# Changes to a minibinder against an AAA domain-containing protein

The target was an AAA domain-containing protein from Roseibium album.

Target sequence: MKLVFIHGAPATGKLTTARALLRAVPGRLFDNHVAIDVAQTVFDFGAPGFWELVHTVRCSVVEAAAKHDIPMLVTTYCYSASDRLQFEDLAAIMHKCHGEILPVHISCDRKEVLSRLGNSERAQRGKITTEQSLDEFNSIFVPAPAPRPNCLMLDSGVATADEMAATVVSRFGLCTSEKQSGR

Starting binder sequence: MERVERVLRALAQVYLDQGDIKGYAELSKFARWLRERYAAAGEEDKAAVLAAIEDDLSNSAKNSYDYLFSGQ

Co-folded model of the target and the binder:
Amino acid sequence: MKLVFIHGAPATGKLTTARALLRAVPGRLFDNHVAIDVAQTVFDFGAPGFWELVHTVRCSVVEAAAKHDIPMLVTTYCYSASDRLQFEDLAAIMHKCHGEILPVHISCDRKEVLSRLGNSERAQRGKITTEQSLDEFNSIFVPAPAPRPNCLMLDSGVATADEMAATVVSRFGLCTSEKQSGR
Amino acid sequence: MERVERVLRALAQVYLDQGDIKGYAELSKFARWLRERYAAAGEEDKAAVLAAIEDDLSNSAKNSYDYLFSGQ
């Protein structure tokens, strides 16, 4: 199995890029919120044990998909430097299952992130939100690429989701579902 | 150490419920300050508890915002 690990800070376009990739390459989507939603069935968001269960669900899904030869799983992950051990656990599962982890880091400039956050946060309830707080968030966590030399670095401020997906296909030699020679 | 952890997590939940990112950030910085003090004193078990709290606060903050953009 190939695990495409699309990661980055909030508002960088991880899910839109994952969906664009899956239009070009056959695979399955396991986006960031699926494991979080599972954990919310038994814990309030952020309660003790919550993030441990989220990690357990992520590992379990990745391992099950890899053991049963799902050709490609695309996951999105709100990754920062503090998540290194969780990333290494996923990479160890892929190694054990004789698959590959294909890291894709997406960033965009601060102004675009603020615009995307401001447009969405007004409706949020019961979760940490703010009207102006990217700088406050940056004081809490450090956005970082996954610690691998094959990590693909993309800028969603200068590339569309389709362009980024095409770069992922090219960089990792992914097989598109129909494109044959001649193009 | 257990009581300190319980108080920090309870305060974090209050800030999370209120959407108070500033209070949440100050709590994260306080947890970091405590971790550093315990590490300097050689109290590695206590420092590890604070490190886990810092990681949970970071996860809650960034994923709370990430929910806003997921097409919910």
């Amino acid at each position: 199995m190939k695990l495409v690990f699309i990661h980055g800070a909030p508002a960088t376009g991880k899910l839109t890029t994952a969906r664009a990739l899956l239009r070009a390459v056959p695979g399955r989507l396991f986006d960031n919120h699926v494991a979080i939603d599972v954990a919310q069935t038994v814990f309030d968001f952020g309660a003790p044990g919550f993030w441990e269960l989220v990690h357990t669900v992520r590992c379990s899904v990745v391992e099950a998909a890899a053991k049963h030869d799902i050709p490609m799983l695309v996951t999105t992950y709100c990754y920062s430097a503090s998540d290194r051990l969780q990333f290494e656990d996923l990479a160890a599962i892929m190694h054990k299952c004789h698959g590959e982890i294909l890291p894709v880091h997406i960033s965009c400039d601060r102004k675009e992130v603020l615009s995307r956050l401001g447009n969405s946060e007004r409706a949020q309830r019961g979760k940490i939100t703010t009207e102006q707080s990217l700088d406050e968030f940056n004081s809490i966590f450090v956005p970082a690429p996954a610690p691998r030399p094959n990590c693909l670095m993309l800028d969603s401020g200068v590339a569309t989701a389709d362009e980024m997906a095409a770069t992922v296909v090219s960089r990792f030699g992914l097989c598109t579902s129909e494109k044959q020679s001649g193009r | 150490m257990e009581r300190v952890e319980r108080v920090l997590r309870a305060l974090a939940q209050v800030y999370l419920d209120q959407g108070d990112i500033k209070g949440y950030a100050e709590l994260s910085k306080f947890a970091r300050w405590l971790r550093e003090r315990y590490a300097a004193a050689g109290e590695e078990d206590k420092a590890a508890v604070l490190a886990a709290i810092e990681d949970d606060l970071s996860n809650s903050a960034k994923n709370s915002y990430d929910y806003l953009f997921s097409g919910q």

All structures and outcomes described here were predicted by computation, and none was measured in an experiment.

1. The A61I mutant ranked better than the starting design and became the running best. In the binder's third helix, alanine had touched target F137 and I140, whereas isoleucine lay against F137 alone. A larger hydrophobic group probably suited that aromatic ring, although contacts also shifted elsewhere, including a new hydrogen bond from binder K29 to target S139.

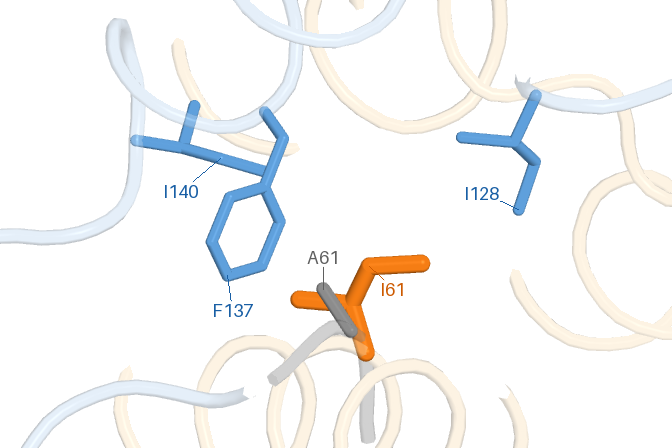
A61I beside target I128, F137 and I140, with the old side chain gray, the new one orange and target residues blue. Each close-up shows one of several predicted models, with close polar atoms joined by dashes; a bond that most other predictions lack is treated as absent in the text.

2. Together, K29F, Y67M and F69Y ranked far worse than the running best. Binder K29 had hydrogen-bonded to target S139, Y67 had rested on target H33, and F69 had met target P10, A11 and L117. No reliable binding arrangement emerged, and the fault could not be assigned to one change.

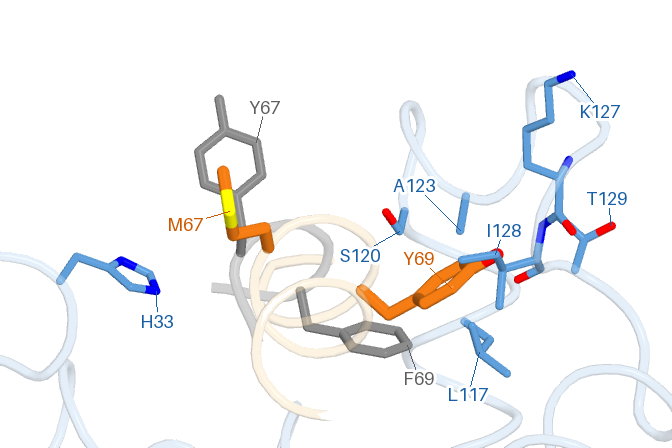
F69Y and Y67M overlaid on the earlier pose, near target H33, L117 and S120.

3. I61T ranked far worse. Isoleucine had leaned on target F137, and the mutant could not be placed with confidence. Threonine is similarly branched but smaller and polar, suggesting that this site preferred a nonpolar side chain.

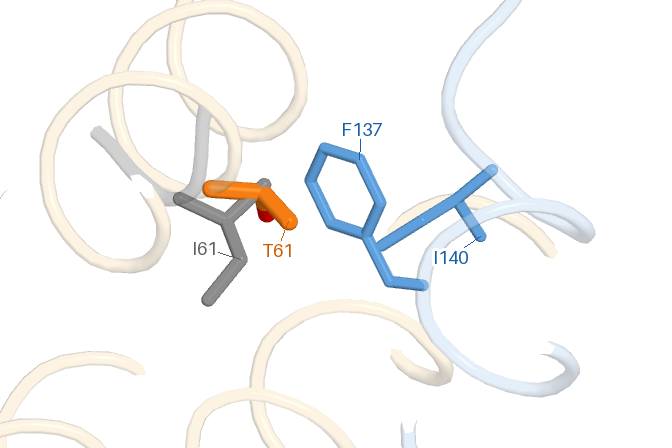
I61T overlaid on the earlier pose, beside target F137 and I140.

4. The change S60V ranked far worse. Serine had hydrogen-bonded to target W51, while valine made only nonpolar contact with target F45 and W51. That packing apparently did not repay the lost bond.

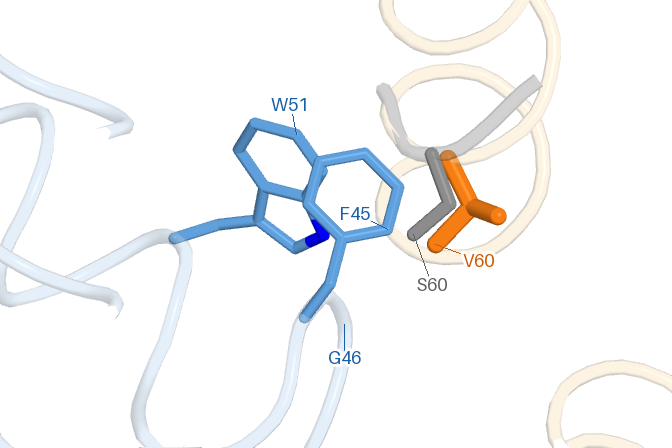
S60V with target F45, G46 and W51.

5. Pairing R9Y with S58E gave a mutant that ranked better, and both changes were kept. Binder Y9 settled against target P48, which arginine had only grazed. Where serine had scarcely reached target S80 and S82, the longer glutamate hydrogen-bonded to both and lay along I140 and F141. Either change could have supplied the gain.

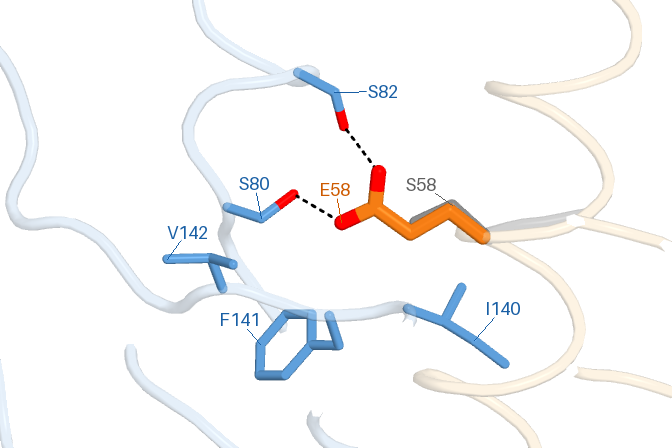
S58E with target S80, S82, I140 and F141.

6. With Y65K, D66Y and L68F, the design ranked far worse and had no dependable bound structure. Binder D66 had formed a salt bridge with target K14 and hydrogen bonds with N32 and H33, while binder Y65 and L68 had both touched target I128. Removing the acid, or putting a charge among hydrophobic neighbors, could have been responsible.

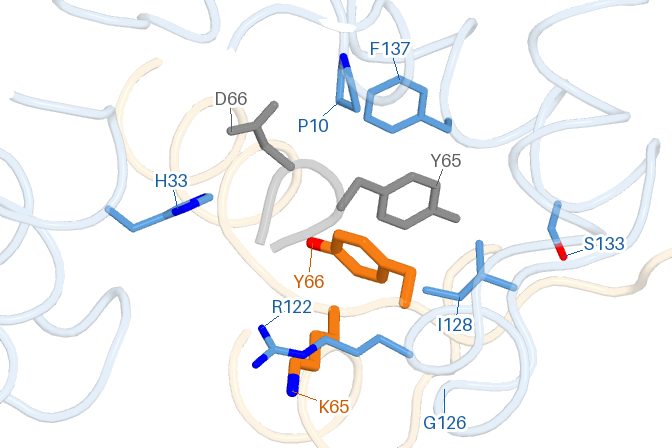
D66Y and Y65K overlaid on the earlier pose, near target P10, H33, I128 and F137.

7. L68E with F69L ranked far worse, leaving the binder's placement uncertain. Binder L68 had contacted target R122 and I128, and F69 had covered target A11, L117, S120 and A123. Both changes reduced nonpolar surface, a plausible cause.

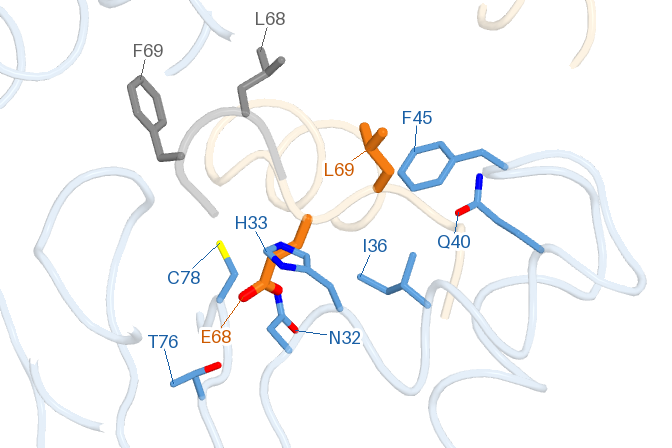
F69L and L68E overlaid on the earlier pose, with target N32, H33, I36 and F45.

8. The mutant carrying A25R, K62E and D66Q ranked far worse and yielded no trustworthy complex. Binder K62 and D66 had paired with target D83 and K14, so reversing one charge and removing the other probably broke both salt bridges. Arginine may also have crowded target E136 and I140, where alanine had fitted.

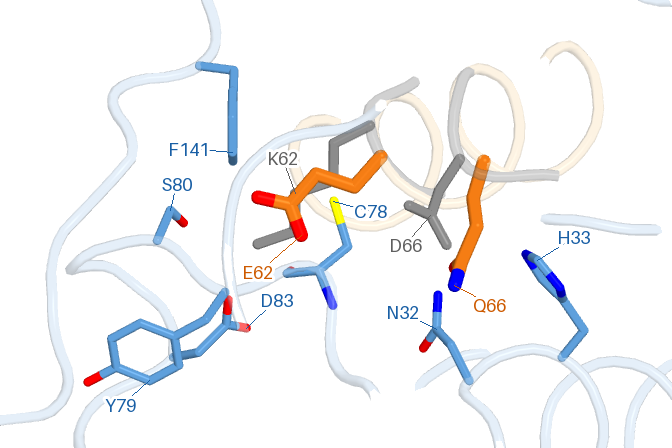
K62E and D66Q overlaid on the earlier pose, near target N32, H33, C78 and D83.

9. E58S and Y65L together ranked about the same, and the running best stood. Serine gave up the hydrogen bonds to target S80 and S82, while leucine preserved tyrosine's contacts with target P10, I128 and F137. Unless the changes offset each other, neither those bonds nor the aromatic ring was essential here.

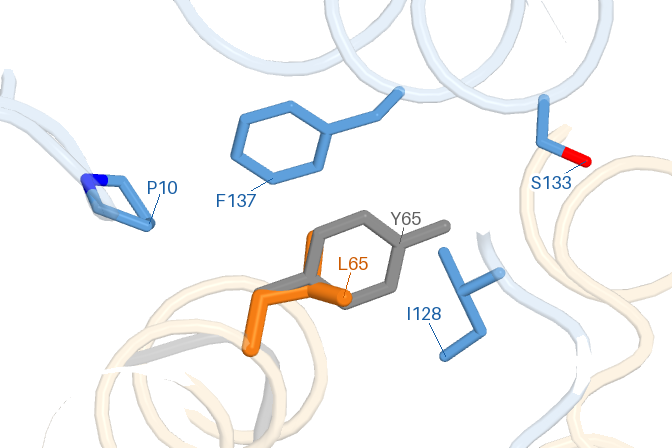
Y65L among target P10, I128, S133 and F137.

10. Combining N59S, K62G and N63I made the design rank far worse, with no convincing bound arrangement. Binder N59 had touched target W51, K62 had paired with target D83, and N63 had hydrogen-bonded to target N32. Glycine and isoleucine could not reproduce those polar links, and glycine may also have loosened the helix.

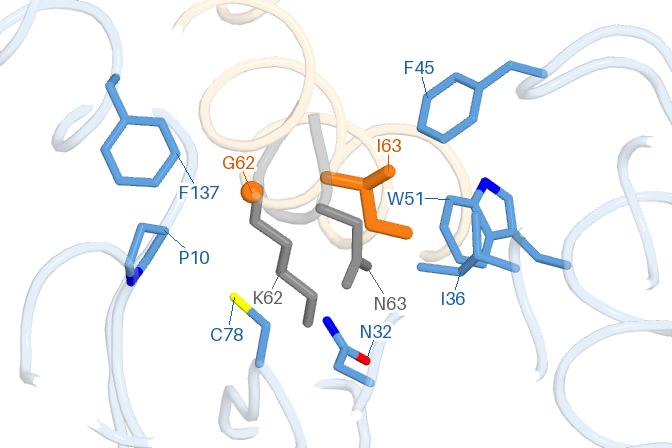
K62G and N63I overlaid on the earlier pose, near target N32, I36, W51 and C78.

11. The S60Y, F69Y and S70D mutant ranked better and became the running best. Binder S60 had met only target W51, but tyrosine spread across F45, G46, F50 and W51 and hydrogen-bonded to the G46 backbone. Binder Y69 kept phenylalanine's contacts and added a hydrogen bond to the backbone of target L117. Binder position 70 stayed peripheral, so the tyrosines seemed the likelier contributors, though neither was tested alone.

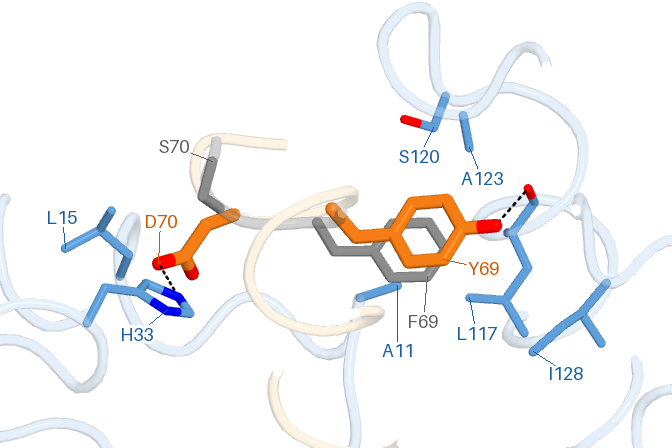
F69Y and S70D with target A11, L15, H33 and L117.

12. Y24I plus Y69E ranked far worse. Binder residue 24 largely withdrew from target I140. At position 69, glutamate retained only target A11, losing L117, S120, A123 and the backbone hydrogen bond. A flexible, charged chain was probably a poor substitute for the ring, although the two effects were not separated.

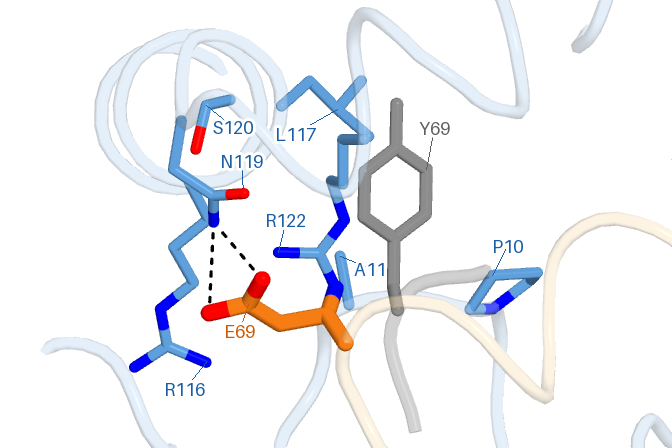
Y69E near target A11, L117 and S120.

13. When D56E, K62R and Y69F were introduced, the design ranked far worse. Binder E56 still touched target W51, and R62 kept lysine's links to target C78 and D83. Phenylalanine packed more widely but lost the hydrogen bond to target L117, and binder Y60 lost its bond to target G46. These modest shifts did not fully explain so large a fall.

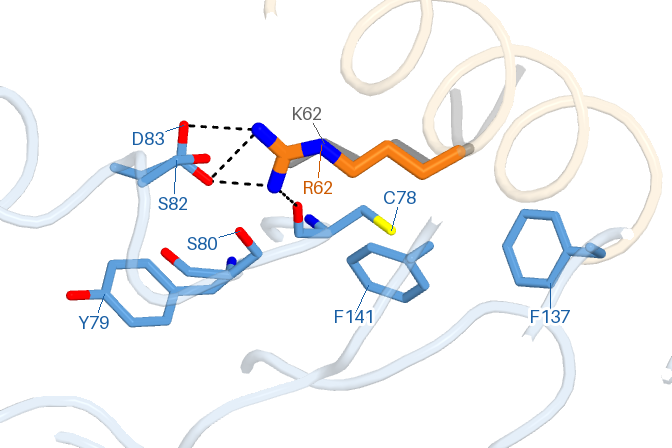
K62R with target C78, S80, D83 and F141.

14. The L16M and N63E mutant ranked far worse. Methionine lost leucine's hold on target F45, and binder A12 and Q13, also in the first helix, left that ring too. Glutamate retained asparagine's contacts with target N32, I36 and W51, but its charge may have been unwelcome in such hydrophobic company.

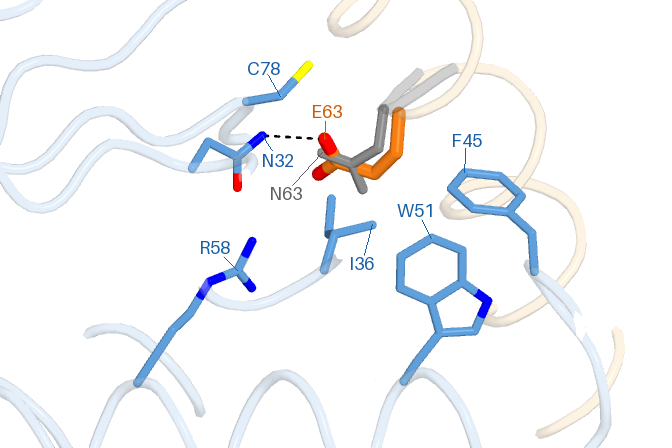
N63E among target N32, I36, F45 and W51.

15. E58S, Y60F and D70S jointly ranked far worse. Lacking the hydroxyl, binder F60 lost the hydrogen bond to target G46, along with contact with F50. Binder S58 exchanged bonds to target S80 and S82 for one to the I140 backbone, while binder position 70 remained marginal. Since E58S had been tolerated in mutant 9, suspicion fell tentatively on Y60F.

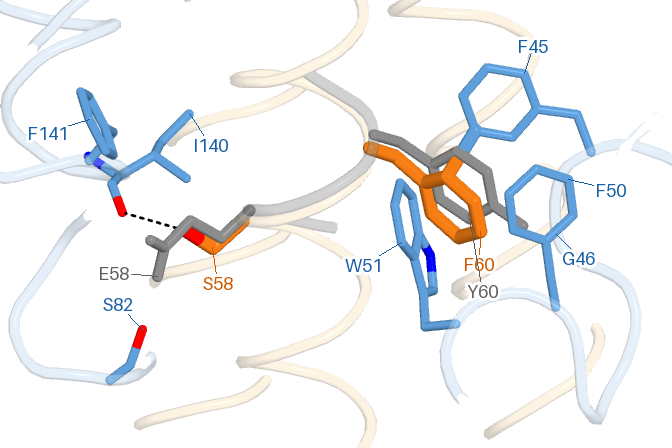
Y60F and E58S with target G46, F50, W51, S82 and I140.

16. A mutant with D17E, E58F and K62R ranked worse. Binder residue 17 lost its faint contact with target R125, F58 packed against target S80, I140 and F141 without glutamate's hydrogen bonds, and R62 maintained the salt bridge to target D83. Both mutants containing K62R had thus fallen, but neither isolated it.

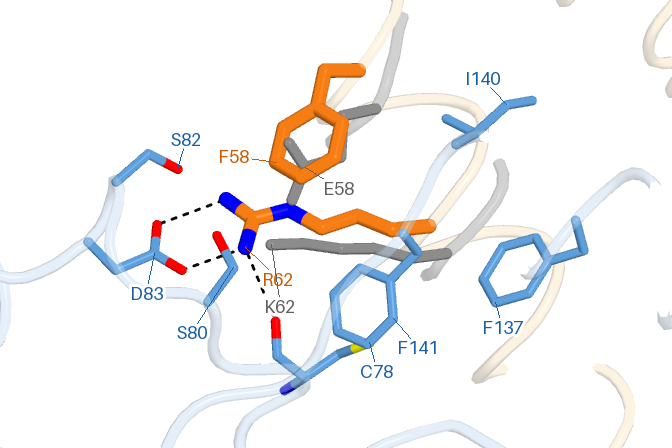
K62R and E58F near target C78, S80, D83 and F141.

17. Y60V together with L68Y ranked far worse. Valine reached only target W51, giving up F45, F50 and the bond to G46, and the binder's first helix shed contacts with that same patch. Binder residue 68 hardly met the target before or after. Valine was the likelier cause, consistent with mutant 4.

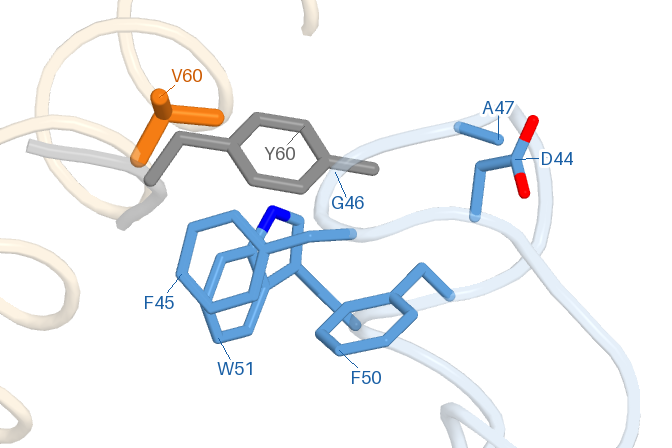
Y60V with target F45, G46, F50 and W51.

18. After D17N, Y65K and L68I, the design ranked far worse and could not be positioned reliably. Binder D17 and L68 had only brushed the target, whereas Y65 had nestled among target P10, I128 and F137 and hydrogen-bonded to the G126 backbone. Burying lysine there was probably costly, as mutant 6 had also suggested.

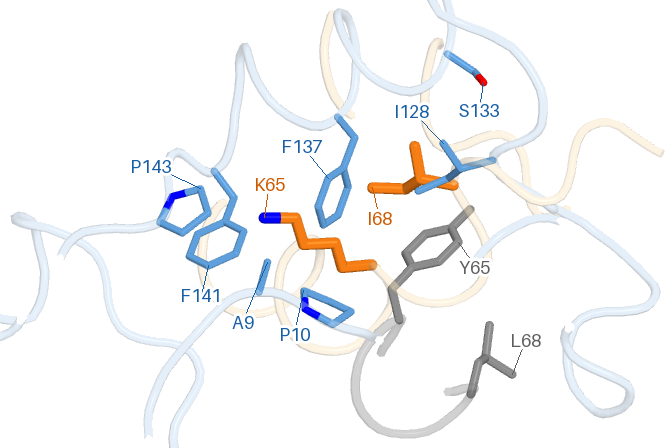
Y65K and L68I overlaid on the earlier pose, near target P10, I128 and F137.

The best design overall was mutant 11, which carried R9Y, S58E, S60Y, A61I, F69Y and S70D. It ranked far better than the start, and its interface was predicted with confidence.

Final binder sequence: MERVERVLYALAQVYLDQGDIKGYAELSKFARWLRERYAAAGEEDKAAVLAAIEDDLENYIKNSYDYLYDGQ

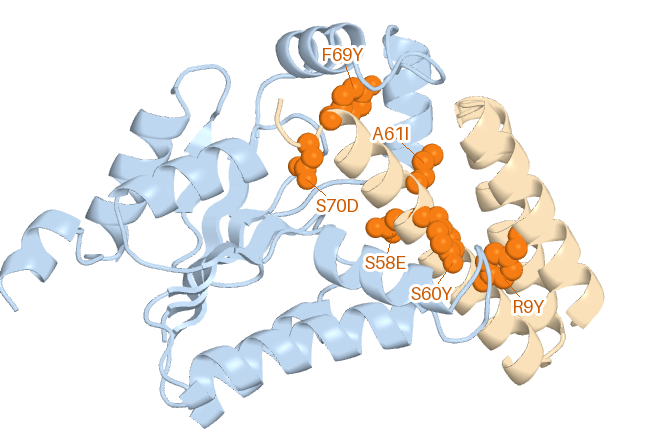
The final complex, with the target pale blue, the binder pale orange and side chains that differ from the start as orange spheres.

The predictions favored an interface carried by the binder's third helix, with isoleucine at 61 against target F137 and a large, uncharged residue at 65 among target P10, I128 and F137. They favored tyrosines at binder positions 60 and 69, packing against the target while hydrogen-bonding to its backbone at G46 and L117. The better designs also kept binder K62, N63 and D66 opposite target D83, N32 and K14, respectively, and binder L16 against target F45.

Single changes argued against valine at binder position 60 and threonine at 61. Less directly, combined changes argued against charges at 63, 65 or 69, removal of the hydroxyls at 60 and 69, and replacement of the salt-bridging K62 or D66.